User: How does this nanobody sit on dynein light chain 1, cytoplasmic, from Debaryomyces hansenii?

Target: MSEKEQEPILKASDLPEEMQTRIFELSNEAVSNYKIEKDIATYLKKELDQLYGATWHVIVGKSFGSYVTHEQGFFTYFYIGQLAFLIFKSG

Starting nanobody: EVQLLESGGGEVQPGGSLRLSCAASGFPLSISSMSWYRQAPGKQREWVSTIRYSGRTYYAESVKGRFTISRDNAKNTLYLQMSSLRAEDTAVYYCAKIEAGSRSYDSESEVSYWGQGTLVTVKP

The predicted pose of the binder on its target:
């Protein structure tokens, strides 16, 4: 059973490159430490609020539709395995 | 289009050092995982080292402690610093981009793009 990183599949992002890299790192850490999607999302939301200021929103799941309004430069949507991550700031 | 261009190969004495470079274009190294592979004459290509997008590094046992993989994201360039070179390090060295979605850092089958290679010859 491997806990090694899986190469993400980036679908959409307007993040600065350094922030995207950090979010990938945090997301890989989250999937290594937590199995429940809600726990992964909670971890990421708390870490991002602390690192980059409020207010971040994180949705993690295998199948969902979405339509959101976000701050310009603070949106990313990617997969790790079959798990989709929708992460953005709004508020 | 993705392109990988290696340079820095050449002839060196045993115990010597070389630094290989791989100039990448068509994608940012800062969010990509990259590897070095090598192929000695008459042998299969073998994995040498990987740097993940996170900055984590991995090395084949045969080069651990002697080679250092690194990158310069501002120059979009991957490096392999080789020291304490031995005759068995003689090979064509390839820069490689790891395929999106890969779980492996050392599998040739999960490389999406290859460079043309640069020859390193360690004299007997």
């Amino acid at each position: 059973m491997s806990e090694k990183e899986q190469e993400p599949i980036l679908k959409a992002s307007d993040l600065p490159e350094e922030m995207q890299t950090r979010i990938f790192e945090l997301s890989n850490e989250a999937v290594s430490n937590y199995k429940i999607e809600k726990d992964i999302a909670t971890y990421l939301k708390k870490e991002l609020d602390q690192l980059y200021g409020a207010t971040w929103h994180v949705i993690v799941g295998k199948s969902f539709g979405s339509y959101v309004t976000h701050e310009q430069g603070f949106f990313t949507y990617f997969y790790i395995g079959q798990l989709a991550f929708l992460i953005f700031k709004s508020g | 289009e993705v392109q990988l261009l290696e340079s820095g190969g050449g002839e060196v004495q045993p115990g010597g050092s070389l630094r290989l470079s791989c100039a990448a274009s068509g994608f940012p190294l800062s969010i990509s995982s990259m590897s070095w592979y090598r192929q000695a004459p008459g042998k299969q290509r073998e994995w040498v080292s990987t740097i993940r997008y996170s900055g984590r590094t991995y090395y084949a046992e045969s080069v651990k402690g002697r080679f250092t993989i690194s990158r310069d994201n501002a120059k979009n360039t991957l490096y392999l610093q080789m020291s304490s070179l031995r005759a068995e390090d003689t090979a064509v060295y390839y820069c490689a981009k790891i395929e999106a979605g890969s779980r492996s850092y050392d599998s040739e089958s999960e490389v999406s793009y290859w460079g043309q290679g640069t020859l390193v010859t360690v004299k007997p």

Model: The structures and binding effects here all come from computation rather than experiment. Numbering runs sequentially along each chain, with no antibody scheme.

The binder's CDR1 lies against a target helix: Pro28 rests on Glu17, Ser30 hydrogen-bonds to Glu17 and Thr21, and Ile31 packs against Gln20, Thr21 and Phe24. The target's acidic N-terminal loop is also held, its Glu5 by binder Arg52, Ser54 and Arg56, and its Glu7 by Ser33, Arg52 and the CDR3 backbone. Binder Tyr53 spans loop and helix.

Each mutant is compared with its parent, the best design so far.

User: Should Pro28 to Thr, Ile31 to Leu and Ser102 to Ala be considered a gain-of-binding mutant?

Model: Yes, it is predicted to gain binding, and it becomes the parent. Thr28 and Leu31 keep the same helix partners, and Ala102 retains the backbone hydrogen bond to target Glu7, which needs no serine hydroxyl. Binder Tyr53 trades its hydrogen bond to target Asn28 for one to the Gln6 backbone. No single replacement can take the credit.

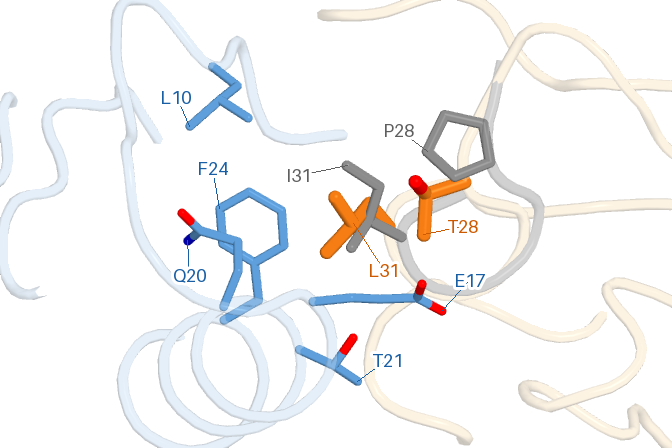
Ile31 to Leu and Pro28 to Thr, old side chains gray and new ones orange, with target Glu17, Gln20, Thr21 and Phe24 in blue. Here and below, any dashes link polar atoms that lie close in one sampled model; the text goes by what most predictions agree on, which may be fewer bonds.

User: Up, down, or flat: binding after Glu99 to Arg?

Model: Flat, by prediction, so the parent stays. Reversing the charge might seem to suit an acidic loop, but either side chain only grazes target Glu7.

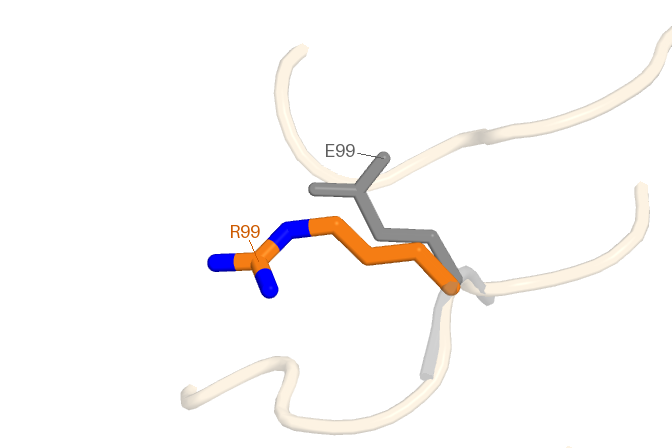
Glu99 to Arg, with no target residue close enough to draw.

User: Does the Glu99 to Met mutant bind more tightly or more loosely than the parent?

Model: Neither; it is expected to bind about as well and is not kept. Methionine also stays at the fringe of target Glu7, and removing the negative charge brings no evident benefit.

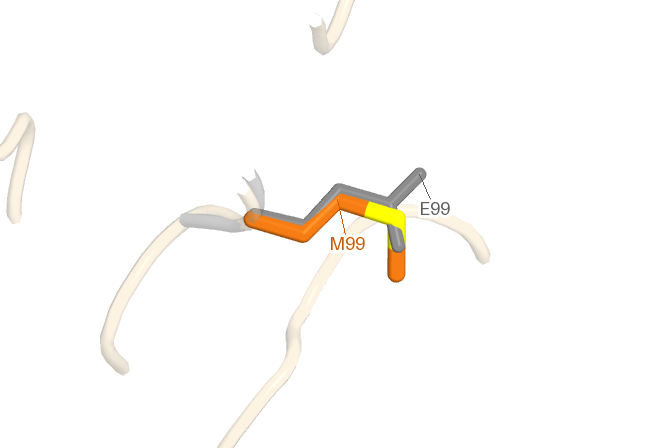
Glu99 to Met, with no target residue in drawing range.

User: What's the verdict on Thr28 to Pro, Leu31 to Ile and Ile98 to Leu?

Model: Unfavourable, with much weaker predicted binding. In the parent, Thr28 and Leu31 lie on the target helix and Ile98 hardly reaches target Glu7; the mutant cannot be placed reliably. Since Pro28 and Ile31 restore starting residues, suspicion falls on Leu98, though its effect is not isolated.

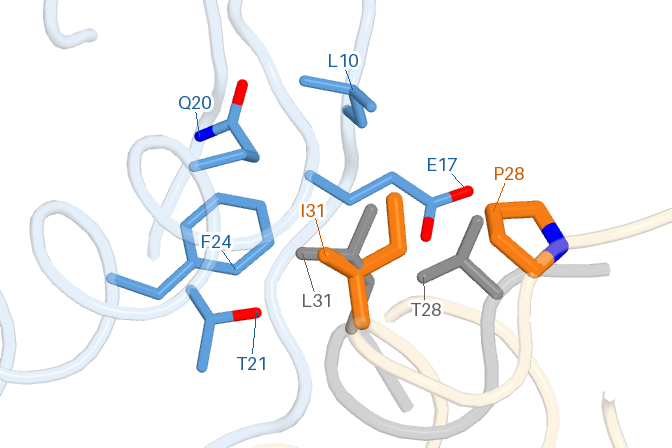
Leu31 to Ile and Thr28 to Pro, beside target Glu17, Gln20, Thr21 and Phe24.

User: How would you characterise the impact of Ser32 to His, Glu99 to Met and Arg103 to Gly on the bound state?

Model: Its modelled stability is about the same, so the parent stands. Positions 32 and 99 remain marginal to target Glu7, while glycine gives up the arginine's packing against target Gln6. Individual effects could be small or could cancel.

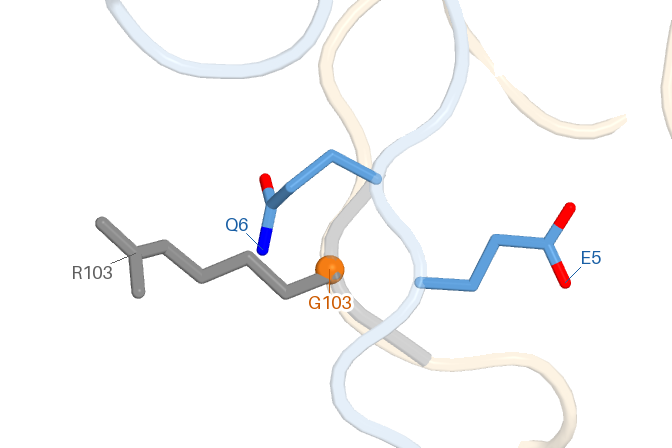
Arg103 to Gly, with target Glu5 and Gln6.

User: I'm thinking about Ser32 to Arg, Arg56 to Lys and Ala100 to Tyr. Worth it?

Model: Probably not; binding is predicted to fall. Arg32 gains a salt bridge to target Glu7, and Tyr100 rests on target Ile9 as alanine does. However, target Glu5 loses its salt bridge with binder position 56, its hydrogen bond with Ser54 and its packing with Arg52. That loosened hold may outweigh the new charge pair.

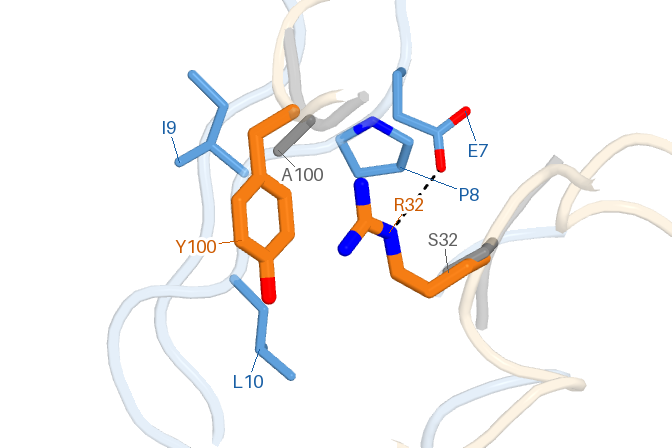
Ala100 to Tyr and Ser32 to Arg, near target Glu7, Pro8, Ile9 and Leu10.

User: Does Ser54 to Arg count as a gain-of-binding replacement?

Model: No, a large loss of binding is predicted. The parent's serine hydrogen-bonds to target Glu5 and sits against Asn28. Arginine may be too bulky between loop and helix, but there is no dependable model of the complex to confirm that.

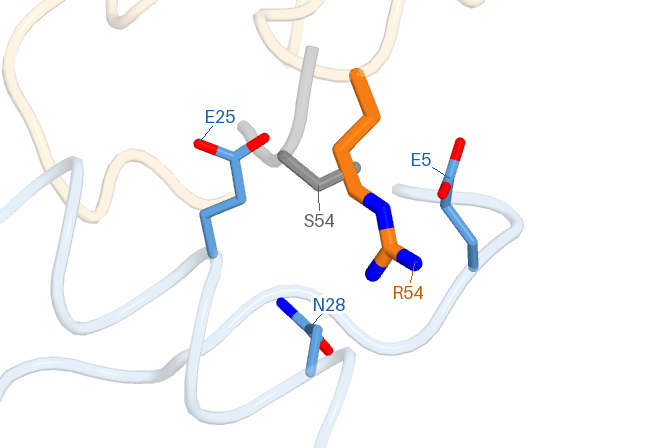
Ser54 to Arg, with target Glu5, Glu25 and Asn28.

User: Is binding up, down, or flat after Arg56 to Leu, Tyr58 to Lys and Ala100 to Tyr?

Model: Sharply down in the prediction, with no trustworthy bound arrangement. Leucine cannot reproduce Arg56's salt bridge to target Glu5. In the parent, Tyr58 has no consistent partner and Ala100 meets target Ile9. Both mutants that remove Arg56 also introduce Tyr100, so either change could be responsible.

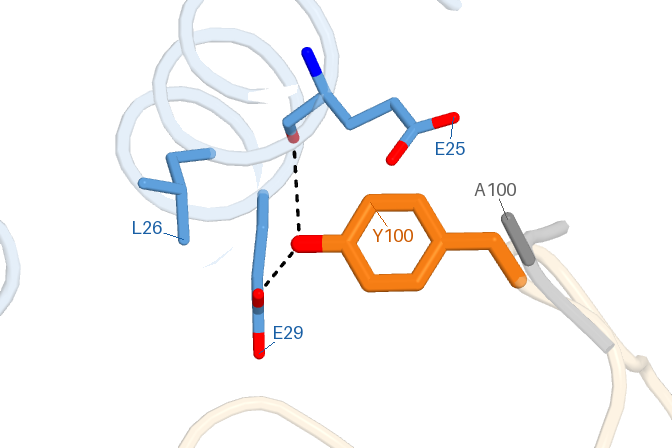
Ala100 to Tyr, with the parent laid onto the mutant's pose, near target Glu25, Leu26 and Glu29.

User: Would Glu99 to His bind more tightly or more loosely than the parent?

Model: Far more loosely, as computed. Glu99 only skims target Glu7, yet the histidine mutant has no convincing placement. With arginine and methionine tolerated, neither lost charge nor size alone accounts for this, and the contacts offer no explanation.

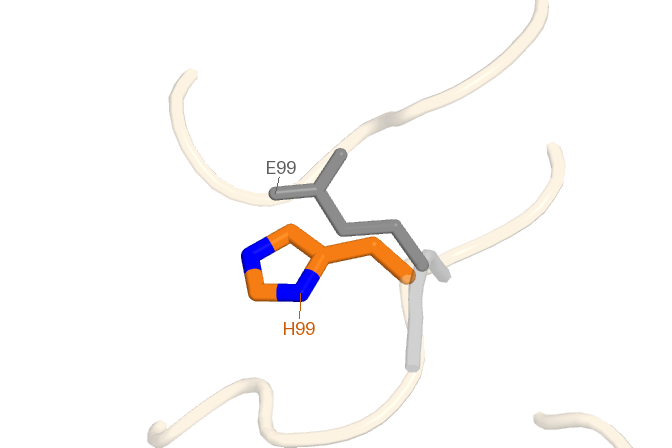
Glu99 to His, with no target residue near enough to show.

User: And the verdict on Leu31 to Ile, Ser32 to His and Glu99 to Gln?

Model: Unfavourable, with weaker binding expected. Ile31 covers the same helix patch, and His32 and Gln99 remain peripheral to target Glu7. Binder Ser54 loses its hydrogen bond to target Glu5. Isoleucine's branching near the backbone might fit less well, but the accompanying replacements leave that uncertain.

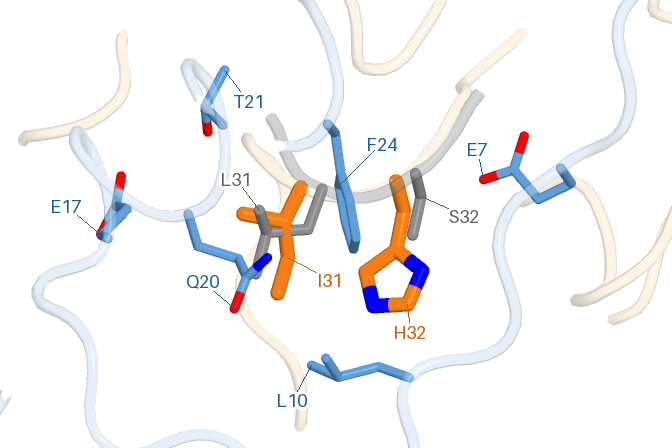
Leu31 to Ile and Ser32 to His, with target Glu7, Gln20, Thr21 and Phe24.

User: What does Tyr105 to Lys do to the bound state?

Model: Its predicted stability is essentially unaltered, and the parent stays. The tyrosine's packing against target Ser2 disappears, and lysine finds no lasting partner. That contact may be dispensable, or offset by a new salt bridge between binder Arg71 and target Glu25.

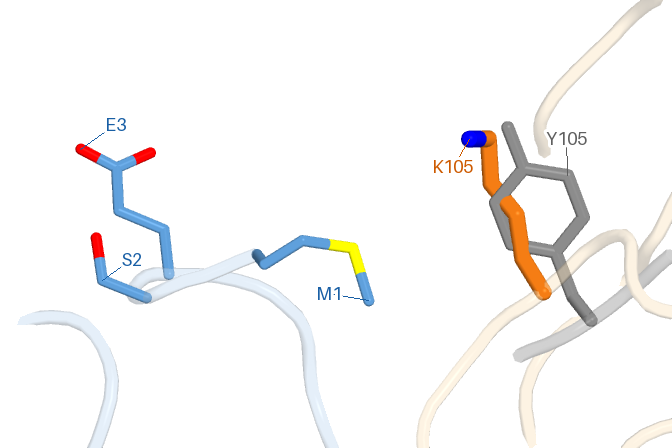
Tyr105 to Lys, beside target Met1, Ser2 and Glu3.

User: Is Ser32 to His alone worth it?

Model: Probably, yes. A gain in binding is predicted, and this becomes the parent. Histidine, like serine, scarcely meets target Glu7, so the benefit may be indirect. Binder Tyr53 regains its hydrogen bond to target Asn28, and binder Ser30 and Ser54 settle against Glu17 and Glu25, although contacts with target Thr21 and Gln6 are lost. Companion replacements may mask this benefit in the earlier His32 mutants.

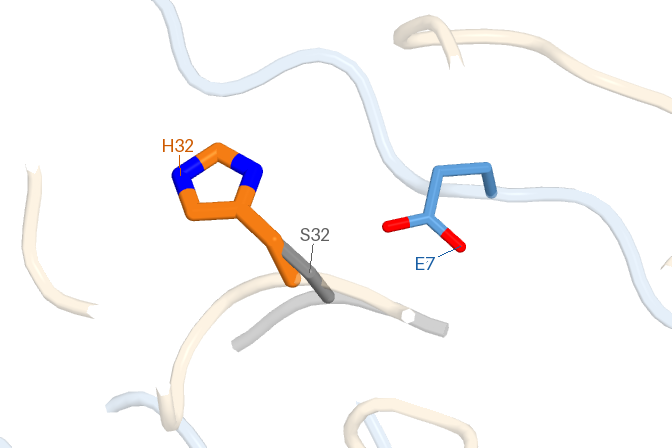
Ser32 to His, with target Glu7.

User: Should Glu99 to Asn be considered a gain-of-binding mutant?

Model: No, it is computed to be neutral, so Glu99 stays. Asparagine is similarly marginal to target Glu7. Elsewhere, binder Asn73 gains a hydrogen bond to target Glu17 while binder Arg52 loses its salt bridge to Glu7, among shifts that may balance out.

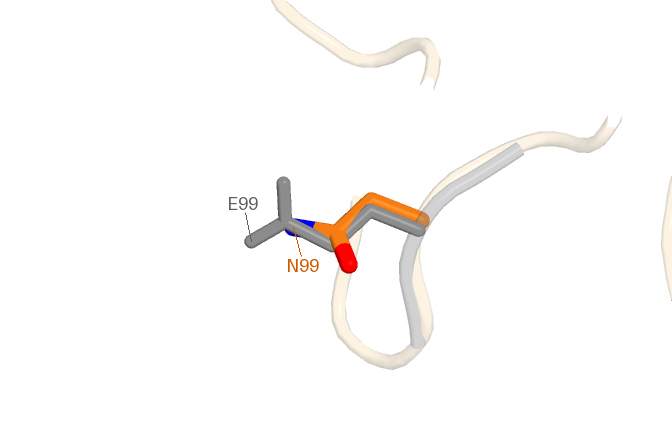
Glu99 to Asn, with no target residue close enough to appear.

User: Up, down, or flat after Leu29 to Phe?

Model: Up, according to the prediction, and the replacement is kept. Neither residue makes sustained contact with the target, and no new contact explains the gain. The larger aromatic side chain may support CDR1 from within the nanobody.

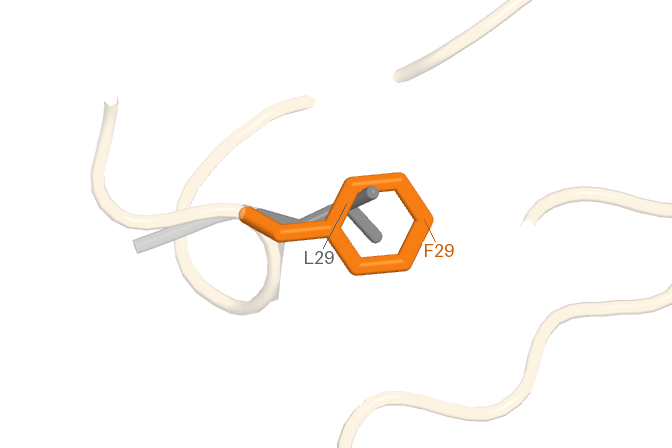
Leu29 to Phe, with no target residue within drawing distance.

User: Which design is best overall?

Model: The one carrying Pro28 to Thr, Leu29 to Phe, Ile31 to Leu, Ser32 to His and Ser102 to Ala. Its predicted binding is far better than the starting design's, with moderate confidence in the interface.

Final nanobody: EVQLLESGGGEVQPGGSLRLSCAASGFTFSLHSMSWYRQAPGKQREWVSTIRYSGRTYYAESVKGRFTISRDNAKNTLYLQMSSLRAEDTAVYYCAKIEAGARSYDSESEVSYWGQGTLVTVKP

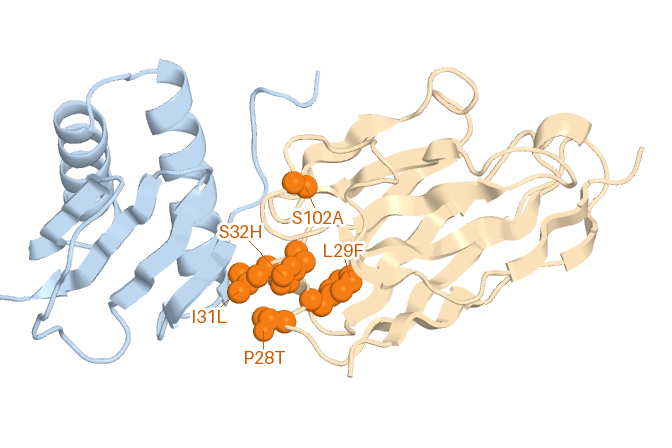
The final complex, target pale blue and binder pale orange, with side chains that differ from the start as orange spheres.

User: What does this target want from a binder?

Model: Along the target helix, the predictions favour small polar Thr28 and Ser30 beside Glu17, and hydrophobic Leu31 against Gln20, Thr21 and Phe24. Binder Phe29 and His32 appear to help indirectly.

At the target's acidic loop, they favour positively charged Arg52 pairing with Glu5 and Glu7, with Ser33 and the backbone of Gly101 and Ala102 hydrogen-bonding to Glu7. The binder's aromatic Tyr53 links loop and helix, while small Ala100 rests on target Ile9.

They argue against binder Arg54 and His99 and, less certainly, against introducing Leu98 or Tyr100 or replacing Arg56. Although the site is acidic, simply adding positive charge brings no predicted gain in these mutants.